A minibinder against a response regulator from the PVC group

The binder covers a mixed surface on this response regulator: a hydrophobic patch formed by helices and an adjoining loop, bordered by acidic side chains on one side and basic ones on the other.

Target sequence: MGKVLIVDDERTIGDYLANLITRLGHQVEVTLNASDTLAKLDEGGFQLVIADIRLPDAPDAQAWVTRLCRKAKDIPVVLISGAPSAELDACAKANGALAFLSKPFELVFIKNILQNVFQNNPETVTCNVPEKETNHGHRQNQVRARVLR

Starting binder, 92 residues: SNFSPEERRERAKLIHKRVAAAGKEMVAELERKHPGPKATEDHVKDIWEAHADELLPTDTDPDDQDVMFEALMKVNAAMKKQVRETRAAAAQ

Folding the sequences together gives this model.
């Protein structure tokens, strides 16, 4: 059981993810913009952040990724984008984000992330990902949701 | 056993009504975030009608919130693609 912060200015997506995470036994809070997100992180108590990169008060997406990851410190951060790019993916990796998901994404990826963060499944903790930084291999998965055809 | 044809039809109507309502809210959010030639309620209805049978087979469980959400995400993506294509065509 843990506490998750969801950041998405698309209320429908944020509310549904909150409902999913609540049904899985975790506490959840939803913010719709960058300033509320930073304020909630100051309150503390979160063990996972799931955040959209594109927010109304953070027009520079790379700067936002950097600010968010620094503010989260050791809290795992999953980034979501409807407009992914190699630059954003590289920025997410450089800042140690746990994962970068493209919209639309399959919920199995969210469920697997929650399982890895809160249930500590040894088989899903990958040591094969070259870790760039300090001390631990973070699970940094670039995941794509299925595209409608 | 399986649902009757009438039960399957009623379940499909309920699913489509729920997804259509959520789709309208997603369109409103899209229009606010990305100003330009507006998507309208008619565009939402057209996108929903074009994709509904592919997204939500009639044997879909309307109480399965995960299936409903994944359908909503696919509608959202299709809608954003349609808006982008409409804006590109208008710019020529």
């Amino acid at each position: 059981m843990g506490k998750v912060l969801i950041v998405d200015d698309e209320r429908t997506i944020g509310d549904y993810l909150a409902n999913l995470i609540t049904r899985l036994g975790h506490q959840v809070e939803v913010t719709l913009n960058a300033s509320d997100t930073l304020a909630k992180l100051d309150e503390g108590g979160f063990q996972l952040v799931i955040a959209d990169i594109r927010l109304p008060d953070a027009p520079d997406a790379q700067a936002w990724v950097t600010r968010l990851c620094r503010k989260a410190k050791d809290i795992p951060v999953v980034l979501i984008s409807g407009a992914p790019s190699a630059e954003l993916d590289a920025c997410a990796k450089a800042n140690g984000a746990l994962a970068f998901l493209s919209k639309p994404f399959e919920l199995v990826f969210i469920k697997n992330i929650l399982q890895n963060v809160f249930q500590n499944n040894p088989e899903t903790v990958t040591c094969n990902v070259p870790e760039k930084e300090t001390n631990h291999g973070h699970r940094q998965n670039q995941v794509r949701a299925r595209v409608l055809r | 056993s399986n649902f009757s044809p009438e039960e399957r039809r009623e379940r499909a109507k309920l699913i489509h009504k729920r997804v259509a309502a959520a789709g309208k809210e997603m369109v409103a959010e899209l229009e606010r975030k990305h100003p330009g030639p507006k998507a309208t309620e008619d565009h939402v209805k057209d996108i929903w009608e074009a994709h509904a049978d592919e997204l939500l087979p009639t044997d879909t469980d309307p109480d399965d919130q995960d299936v409903m959400f994944e359908a909503l995400m696919k509608v959202n993506a299709a809608m954003k693609k349609q808006v982008r294509e409409t804006r590109a065509a208008a710019a020529q």

All structures and binding outcomes here are computed, not measured. Substitutions are always in the binder, and each candidate is compared with the parent sequence, the best design so far.

At the start, the binder's third helix does most of the work. Its F69 sits among target I13, Y16, L17 and L107, its M73 rests on the target's K103 to F105 loop, and its D66 pairs with target R23 and K111. From the first helix, M26, E29 and K33 reach target T12, R11 and D9, respectively.

The first candidate carries K33N, F69M and A77M, and predicted affinity falls. No reliable placement emerges, so the new contacts cannot be read. Asparagine cannot keep the salt bridge from K33 to target D9, and methionine replaces a rigid ring in the hydrophobic patch with a flexible chain. Either could matter; A77 had no steady contact to lose.

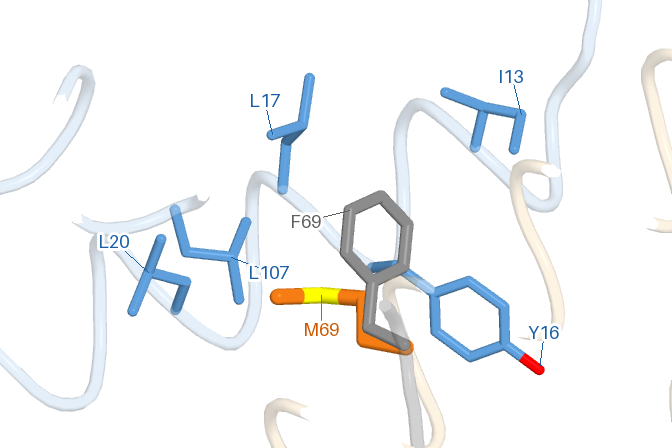
F69M beside target I13, Y16, L17 and L107, with the old side chain gray, the new one orange and target residues blue. These views use one predicted model apiece and draw its polar contacts as dashes; the text goes by what most predictions agree on, which may be fewer bonds.

E54T with F69M also gives a poorer predicted binder, again of uncertain placement. E54 had no steady target contact, so suspicion falls on the shared loss of the F69 ring, although that change is not isolated.

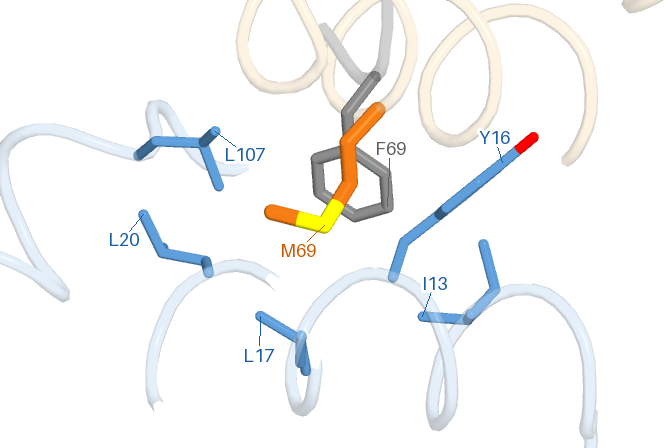
F69M with target I13, Y16, L17, L20 and L107.

With E54K, P62F and M73Q, predicted affinity rises sharply. Position 54 still makes no steady contact, but F62 now lies against target R23, which proline did not engage. Q73 gives up methionine's contact with target K103, stays on P104 and F105, and donates a hydrogen bond to the F105 backbone. An amide plausibly suits a loop offering both nonpolar surface and exposed backbone. The binder also shifts, bringing K45 and E49 of its second helix onto target E10, with K45 forming a salt bridge to D9. No single substitution can take the credit, and all three enter the parent sequence.

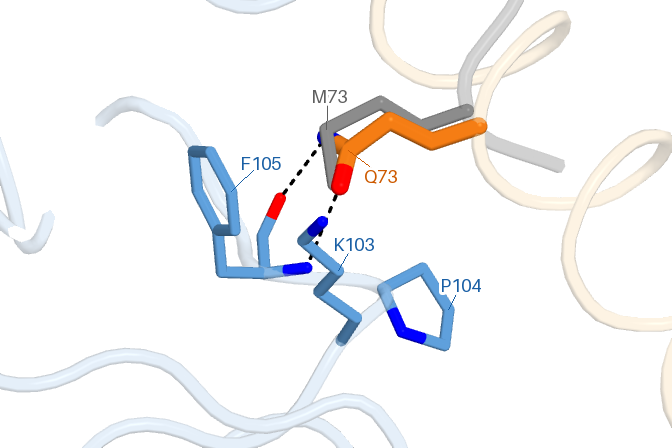
M73Q beside target K103, P104 and F105.

D42E and A50P make predicted binding much weaker. Neither position steadily touches the target before or after, yet the binder moves and its K45 and E49 lose those contacts with target D9 and E10. Proline may distort the second helix, which carries both residues.

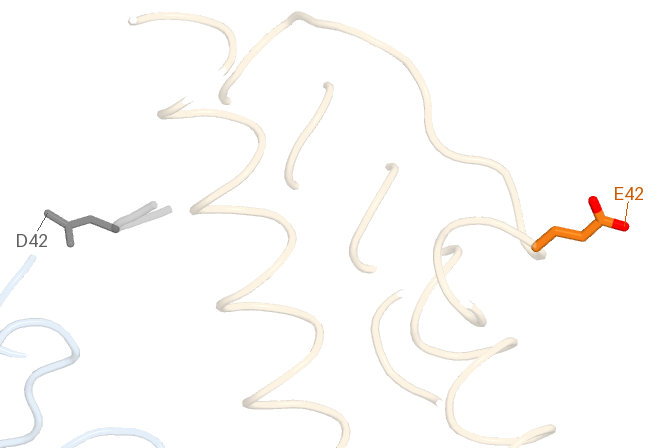
D42E, with the old binder laid onto the new pose and no target residue close enough to draw.

Predicted affinity decreases steeply with F62T, Q65S and E70V. T62 leaves target R23, and S65 exchanges packing against target Y16 for a backbone hydrogen bond. V70 touches target E106 but loses glutamate's contact with L107, including a backbone hydrogen bond that a valine side chain cannot make. The binder shifts, its first helix returning to target R11 and T12 as K45 and E49 let go of the acidic edge.

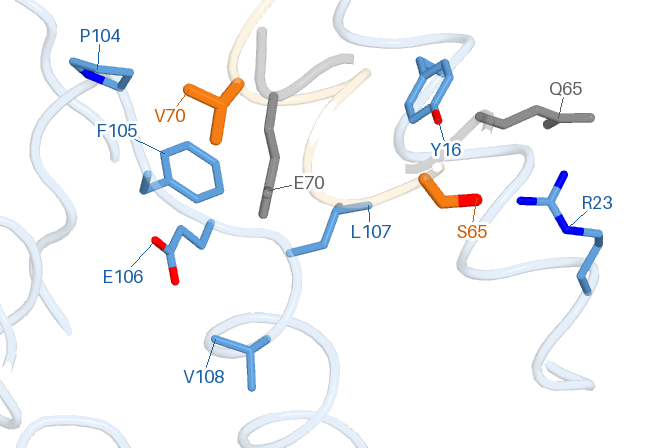
E70V and Q65S among target Y16, R23, E106 and L107.

P57A alone yields a much poorer predicted binder. Neither residue contacts the target steadily, but the first helix again moves in while K45 and E49 withdraw from target D9 and E10. Local contacts do not explain the shift.

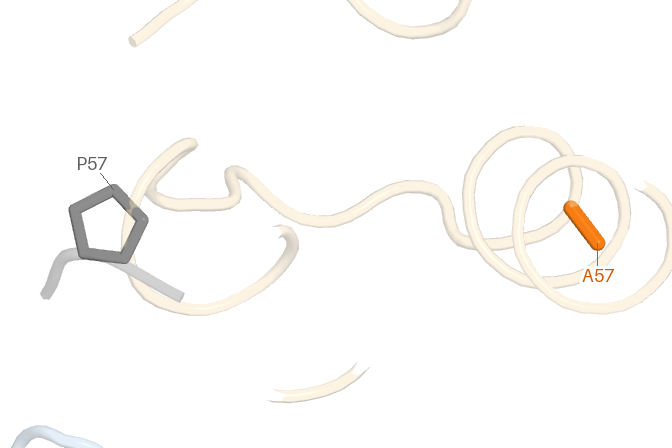
P57A, with the old binder laid onto the new pose and no target residue within drawing range.

Combining Q65G with F69Y, predicted affinity falls a long way. Glycine only grazes target Y16, where glutamine lay against it, and tends to destabilize helices. Y69 keeps phenylalanine's neighbours and adds target L17, but brings a hydroxyl into nonpolar surroundings. Binder D66 also loses its bonds to target Y16 and R23.

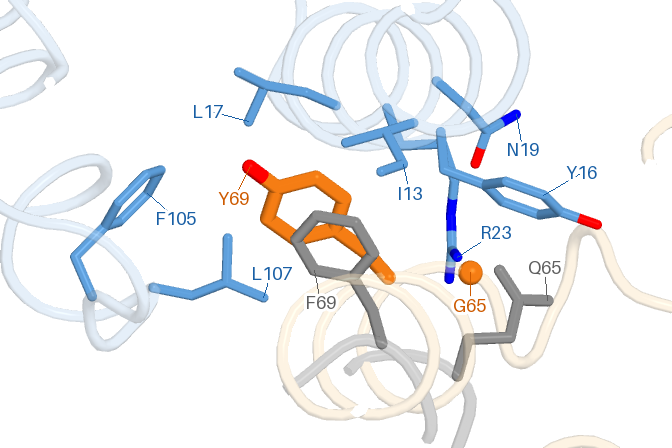
F69Y and Q65G near target I13, Y16, L17, F105 and L107.

For K74R, predicted binding is far weaker despite the conserved charge. Lysine rests on target P104, whereas arginine scarcely reaches it, and the binder swings toward its first helix at the expense of the K45 and E49 contacts. Lysine's slender chain may fit the proline ring better than a broad guanidinium group does.

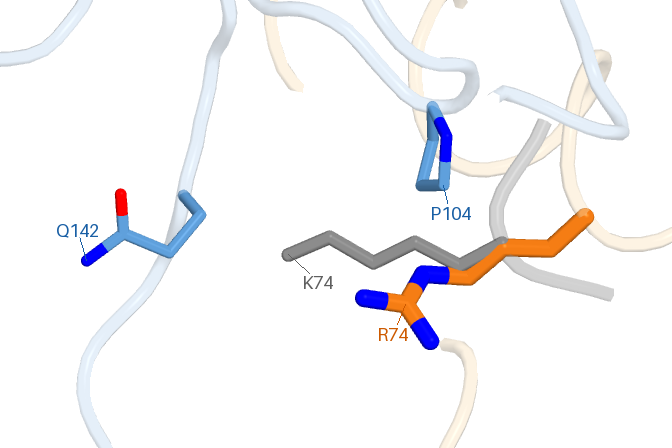
K74R with target P104 and Q142.

The candidate with F69L and E70P is a far poorer predicted binder. Leucine retains target Y16, F105 and L107 but no longer reaches I13. P70 touches target P104, gives up the hydrogen bond and packing at L107, and may kink the helix. Binder E49 also loses its hold on target E10 and T12.

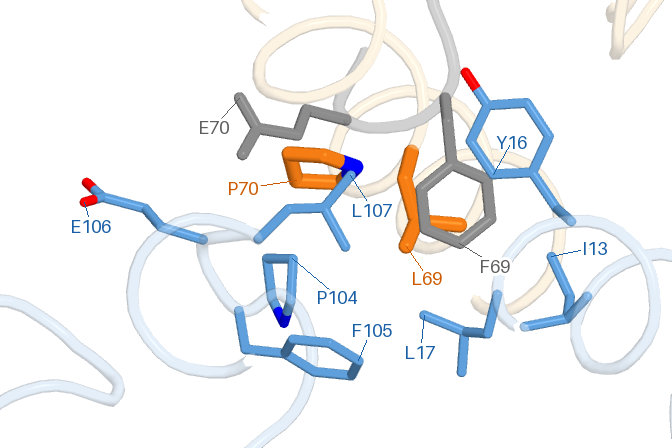
F69L and E70P beside target I13, Y16, P104 and L107.

D66N leaves predicted affinity essentially unchanged. Aspartate's salt bridges to target R23 and K111 and its hydrogen bonds to Y16 disappear, while asparagine bonds to the backbone of target L107 and V108. In the shifted pose, binder E49 loses contacts, but L55 and T60 form backbone hydrogen bonds with target Y16 and R23. These gains may offset the lost charge pairs. The parent sequence keeps D66.

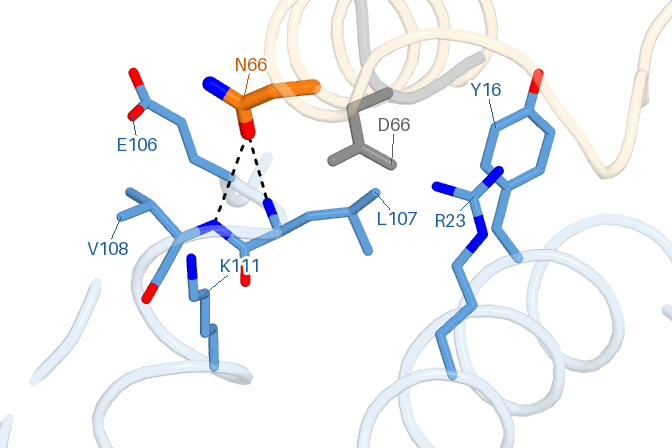
D66N among target Y16, R23, L107, V108 and K111.

With E49Q, F62P and Q73M, predicted affinity decreases. E49 had lain along target E10, R11 and T12, accepting backbone hydrogen bonds from the last two; Q49 makes no steady contact. A carboxylate may suit those backbone amides despite the like charge of E10 nearby. The two reversions also remove the contact with target R23 and the hydrogen bond to F105, and the first helix returns to the target.

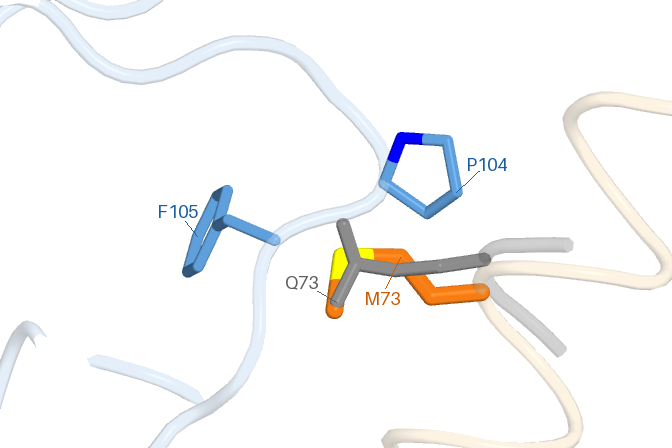
Q73M next to target P104 and F105.

A52L and A77G weaken predicted binding greatly. Leucine adds target D15 to alanine's contact with T12, while glycine loses the contact with target P104. The binder shifts and its E49 loses the backbone bonds to target R11 and T12. Extra bulk at 52 could be prying that edge open, or glycine could be loosening the third helix.

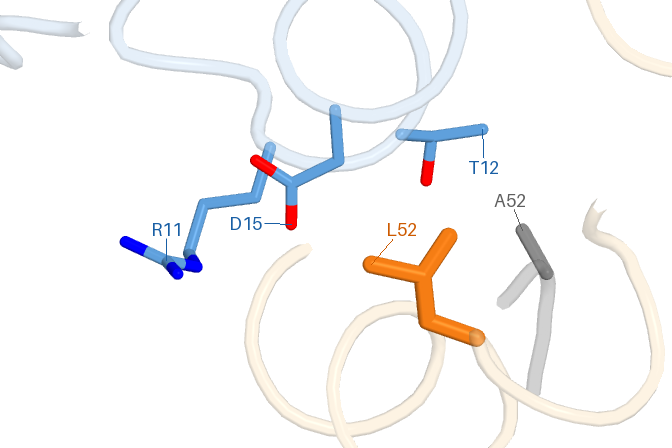
A52L near target R11, T12 and D15, with the old binder laid onto the new pose.

Predicted affinity falls heavily with E49I and Q65E. Isoleucine touches only target R11 and cannot supply glutamate's hydrogen bonds. E65 gains salt bridges to target R23 and K111, and a backbone hydrogen bond replaces its packing on Y16. Meanwhile binder D66 loses target Y16 and K45 loses D9, so the new charge pairs come amid losses on both sides of the patch.

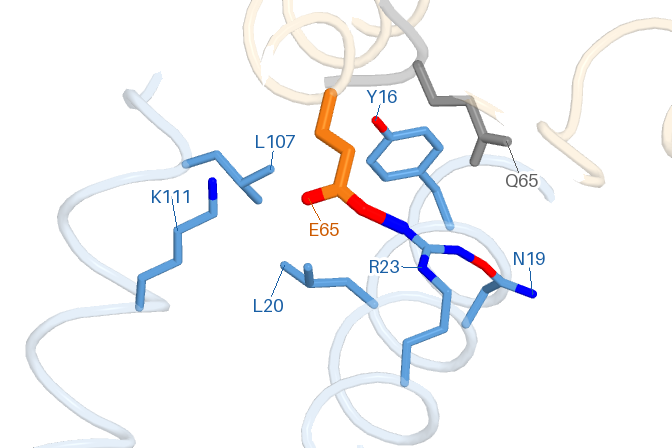
Q65E with target Y16, R23 and K111.

F62Y plus Q73M is a much poorer predicted binder too. Y62 does not keep the contact with target R23. M73 spreads over more surface, adding target I13 and K103, but lacks the hydrogen bond to F105. Binder K33 takes target D9 back from K45, resembling the starting arrangement. The result fits a preference for F62 and Q73 without separating them.

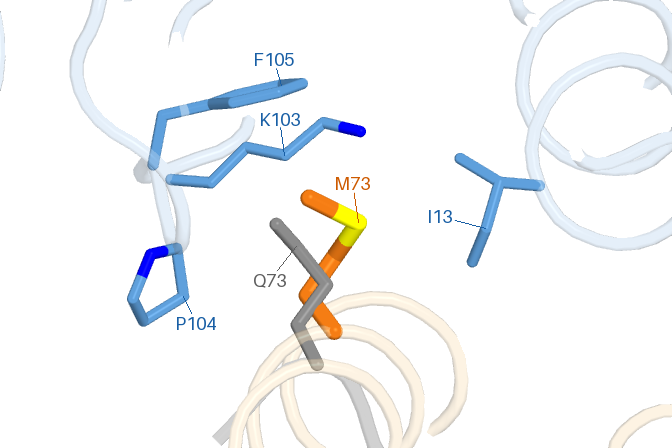
Q73M among target I13, K103, P104 and F105.

When F69Y accompanies K74F, predicted affinity decreases greatly. Tyrosine again adds target L17, while F74 makes only glancing contact with target P104, and binder K45 and E49 lose the acidic edge. Like arginine, phenylalanine fails to reproduce lysine's fit, though the tyrosine may share the blame.

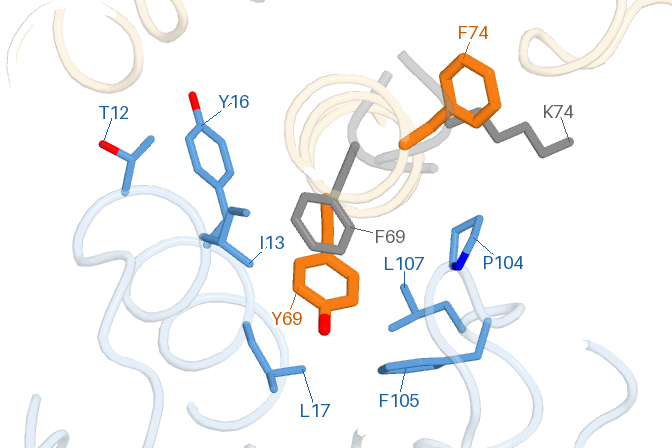
F69Y and K74F with target I13, Y16, L17 and P104.

L14K and N76L make predicted binding stronger. Position 14 has no steady target contact either way. N76 had hydrogen-bonded to target E10, whereas leucine just brushes E10 and I13. At target T12, binder D53 gains a hydrogen bond as E49 loses one, and binder E70 picks up target E106. Leucine's greater helix propensity might help, but the contacts give no clear cause. Both substitutions join the parent sequence.

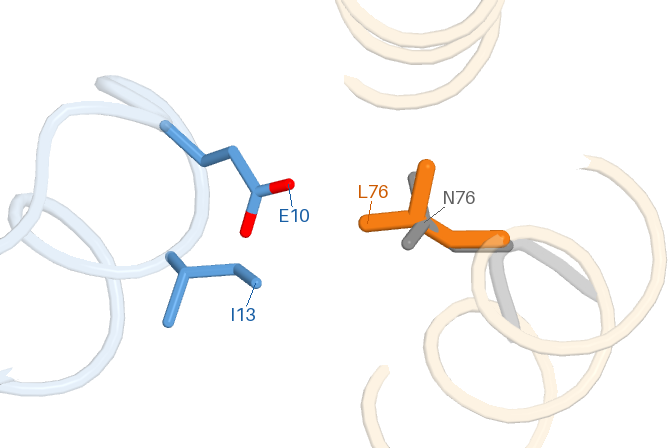
N76L beside target E10 and I13.

With F62W, D66A and F69H, predicted binding is much weaker. Tryptophan leaves target R23 for L20, L24 and K111. Alanine still touches target L107 but loses aspartate's polar contacts, and unlike asparagine has no polar side chain to form others. The smaller, more polar H69 gains target L20 but loses I13, which probably suits the hydrophobic patch poorly.

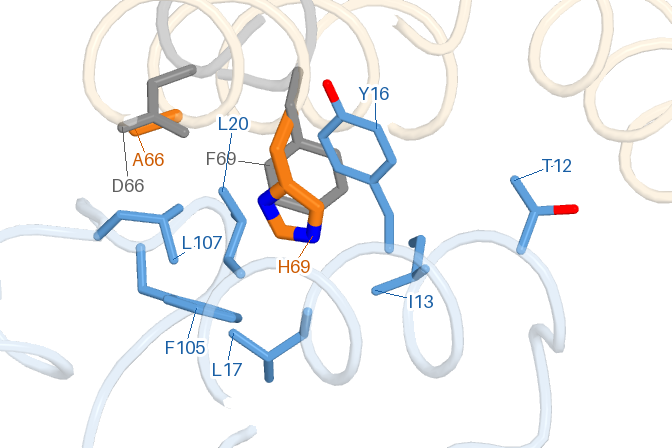
F69H and D66A among target I13, Y16, L20, F105 and L107.

P57A is tried again, now on the parent sequence containing K14 and L76, and predicted affinity increases. Position 57 still has no steady target contact, so the interface offers no direct explanation. The same substitution was costly earlier, which shows that its predicted effect depends on the rest of the sequence. This time it is kept.

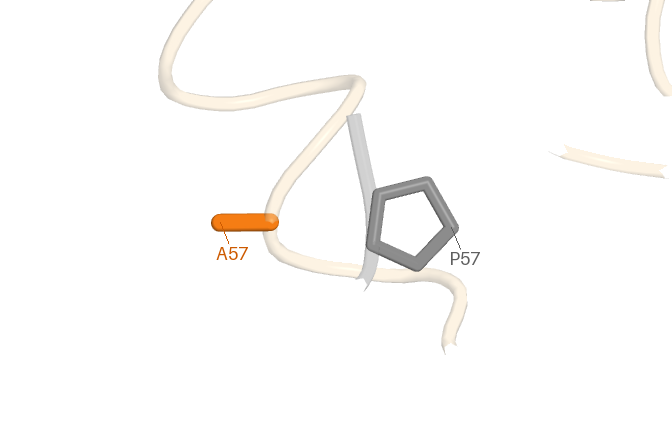
P57A, with no target residue near enough to be shown.

That candidate is the best overall. It carries L14K, E54K, P57A, P62F, M73Q and N76L, has a confidently modelled interface, and is a far better predicted binder than the start.

Final sequence: SNFSPEERRERAKKIHKRVAAAGKEMVAELERKHPGPKATEDHVKDIWEAHADKLLATDTDFDDQDVMFEALQKVLAAMKKQVRETRAAAAQ

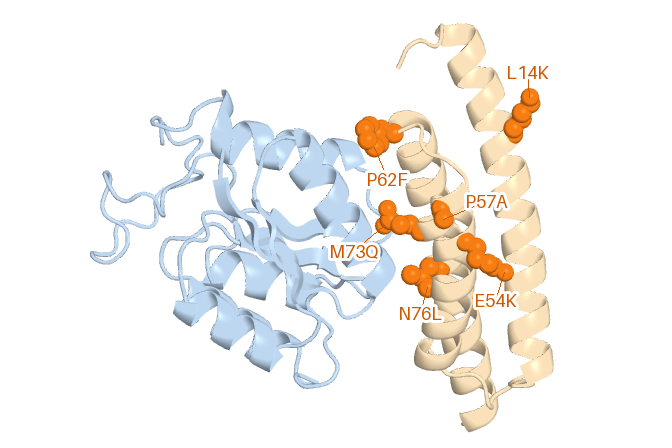
The final complex, with the target pale blue, the binder pale orange and side chains that differ from the start as orange spheres.

For this target, the predictions favor a hydrophobic centre held by polar contacts at its edges. Binder F69 fills the patch of target I13, Y16, F105 and L107, flanked by W48 on T12 and I13, and by L56 and Q65 on Y16. Along the target's P104 to L107 stretch, they favor side chains that both pack and bond to backbone, E70 and Q73, with lysine at 74. On the basic side, F62 covers target R23, and position 66 accepts aspartate or asparagine. On the opposite edge, binder K45 and K80 pair with target D9 and E10, while E49 and D53 hold target R11 and T12.

The predictions disfavor arginine at 74 and, with the caveat that these came in combinations, replacing F69 or E49, introducing proline or glycine into the contacting helices, and trading hydrogen-bonding side chains for purely nonpolar ones at 66, 70 or 73. Changes that draw the second helix away from the target's D9 to T12 edge usually accompany weaker predicted binding, even when the substituted residue has no steady target contact of its own.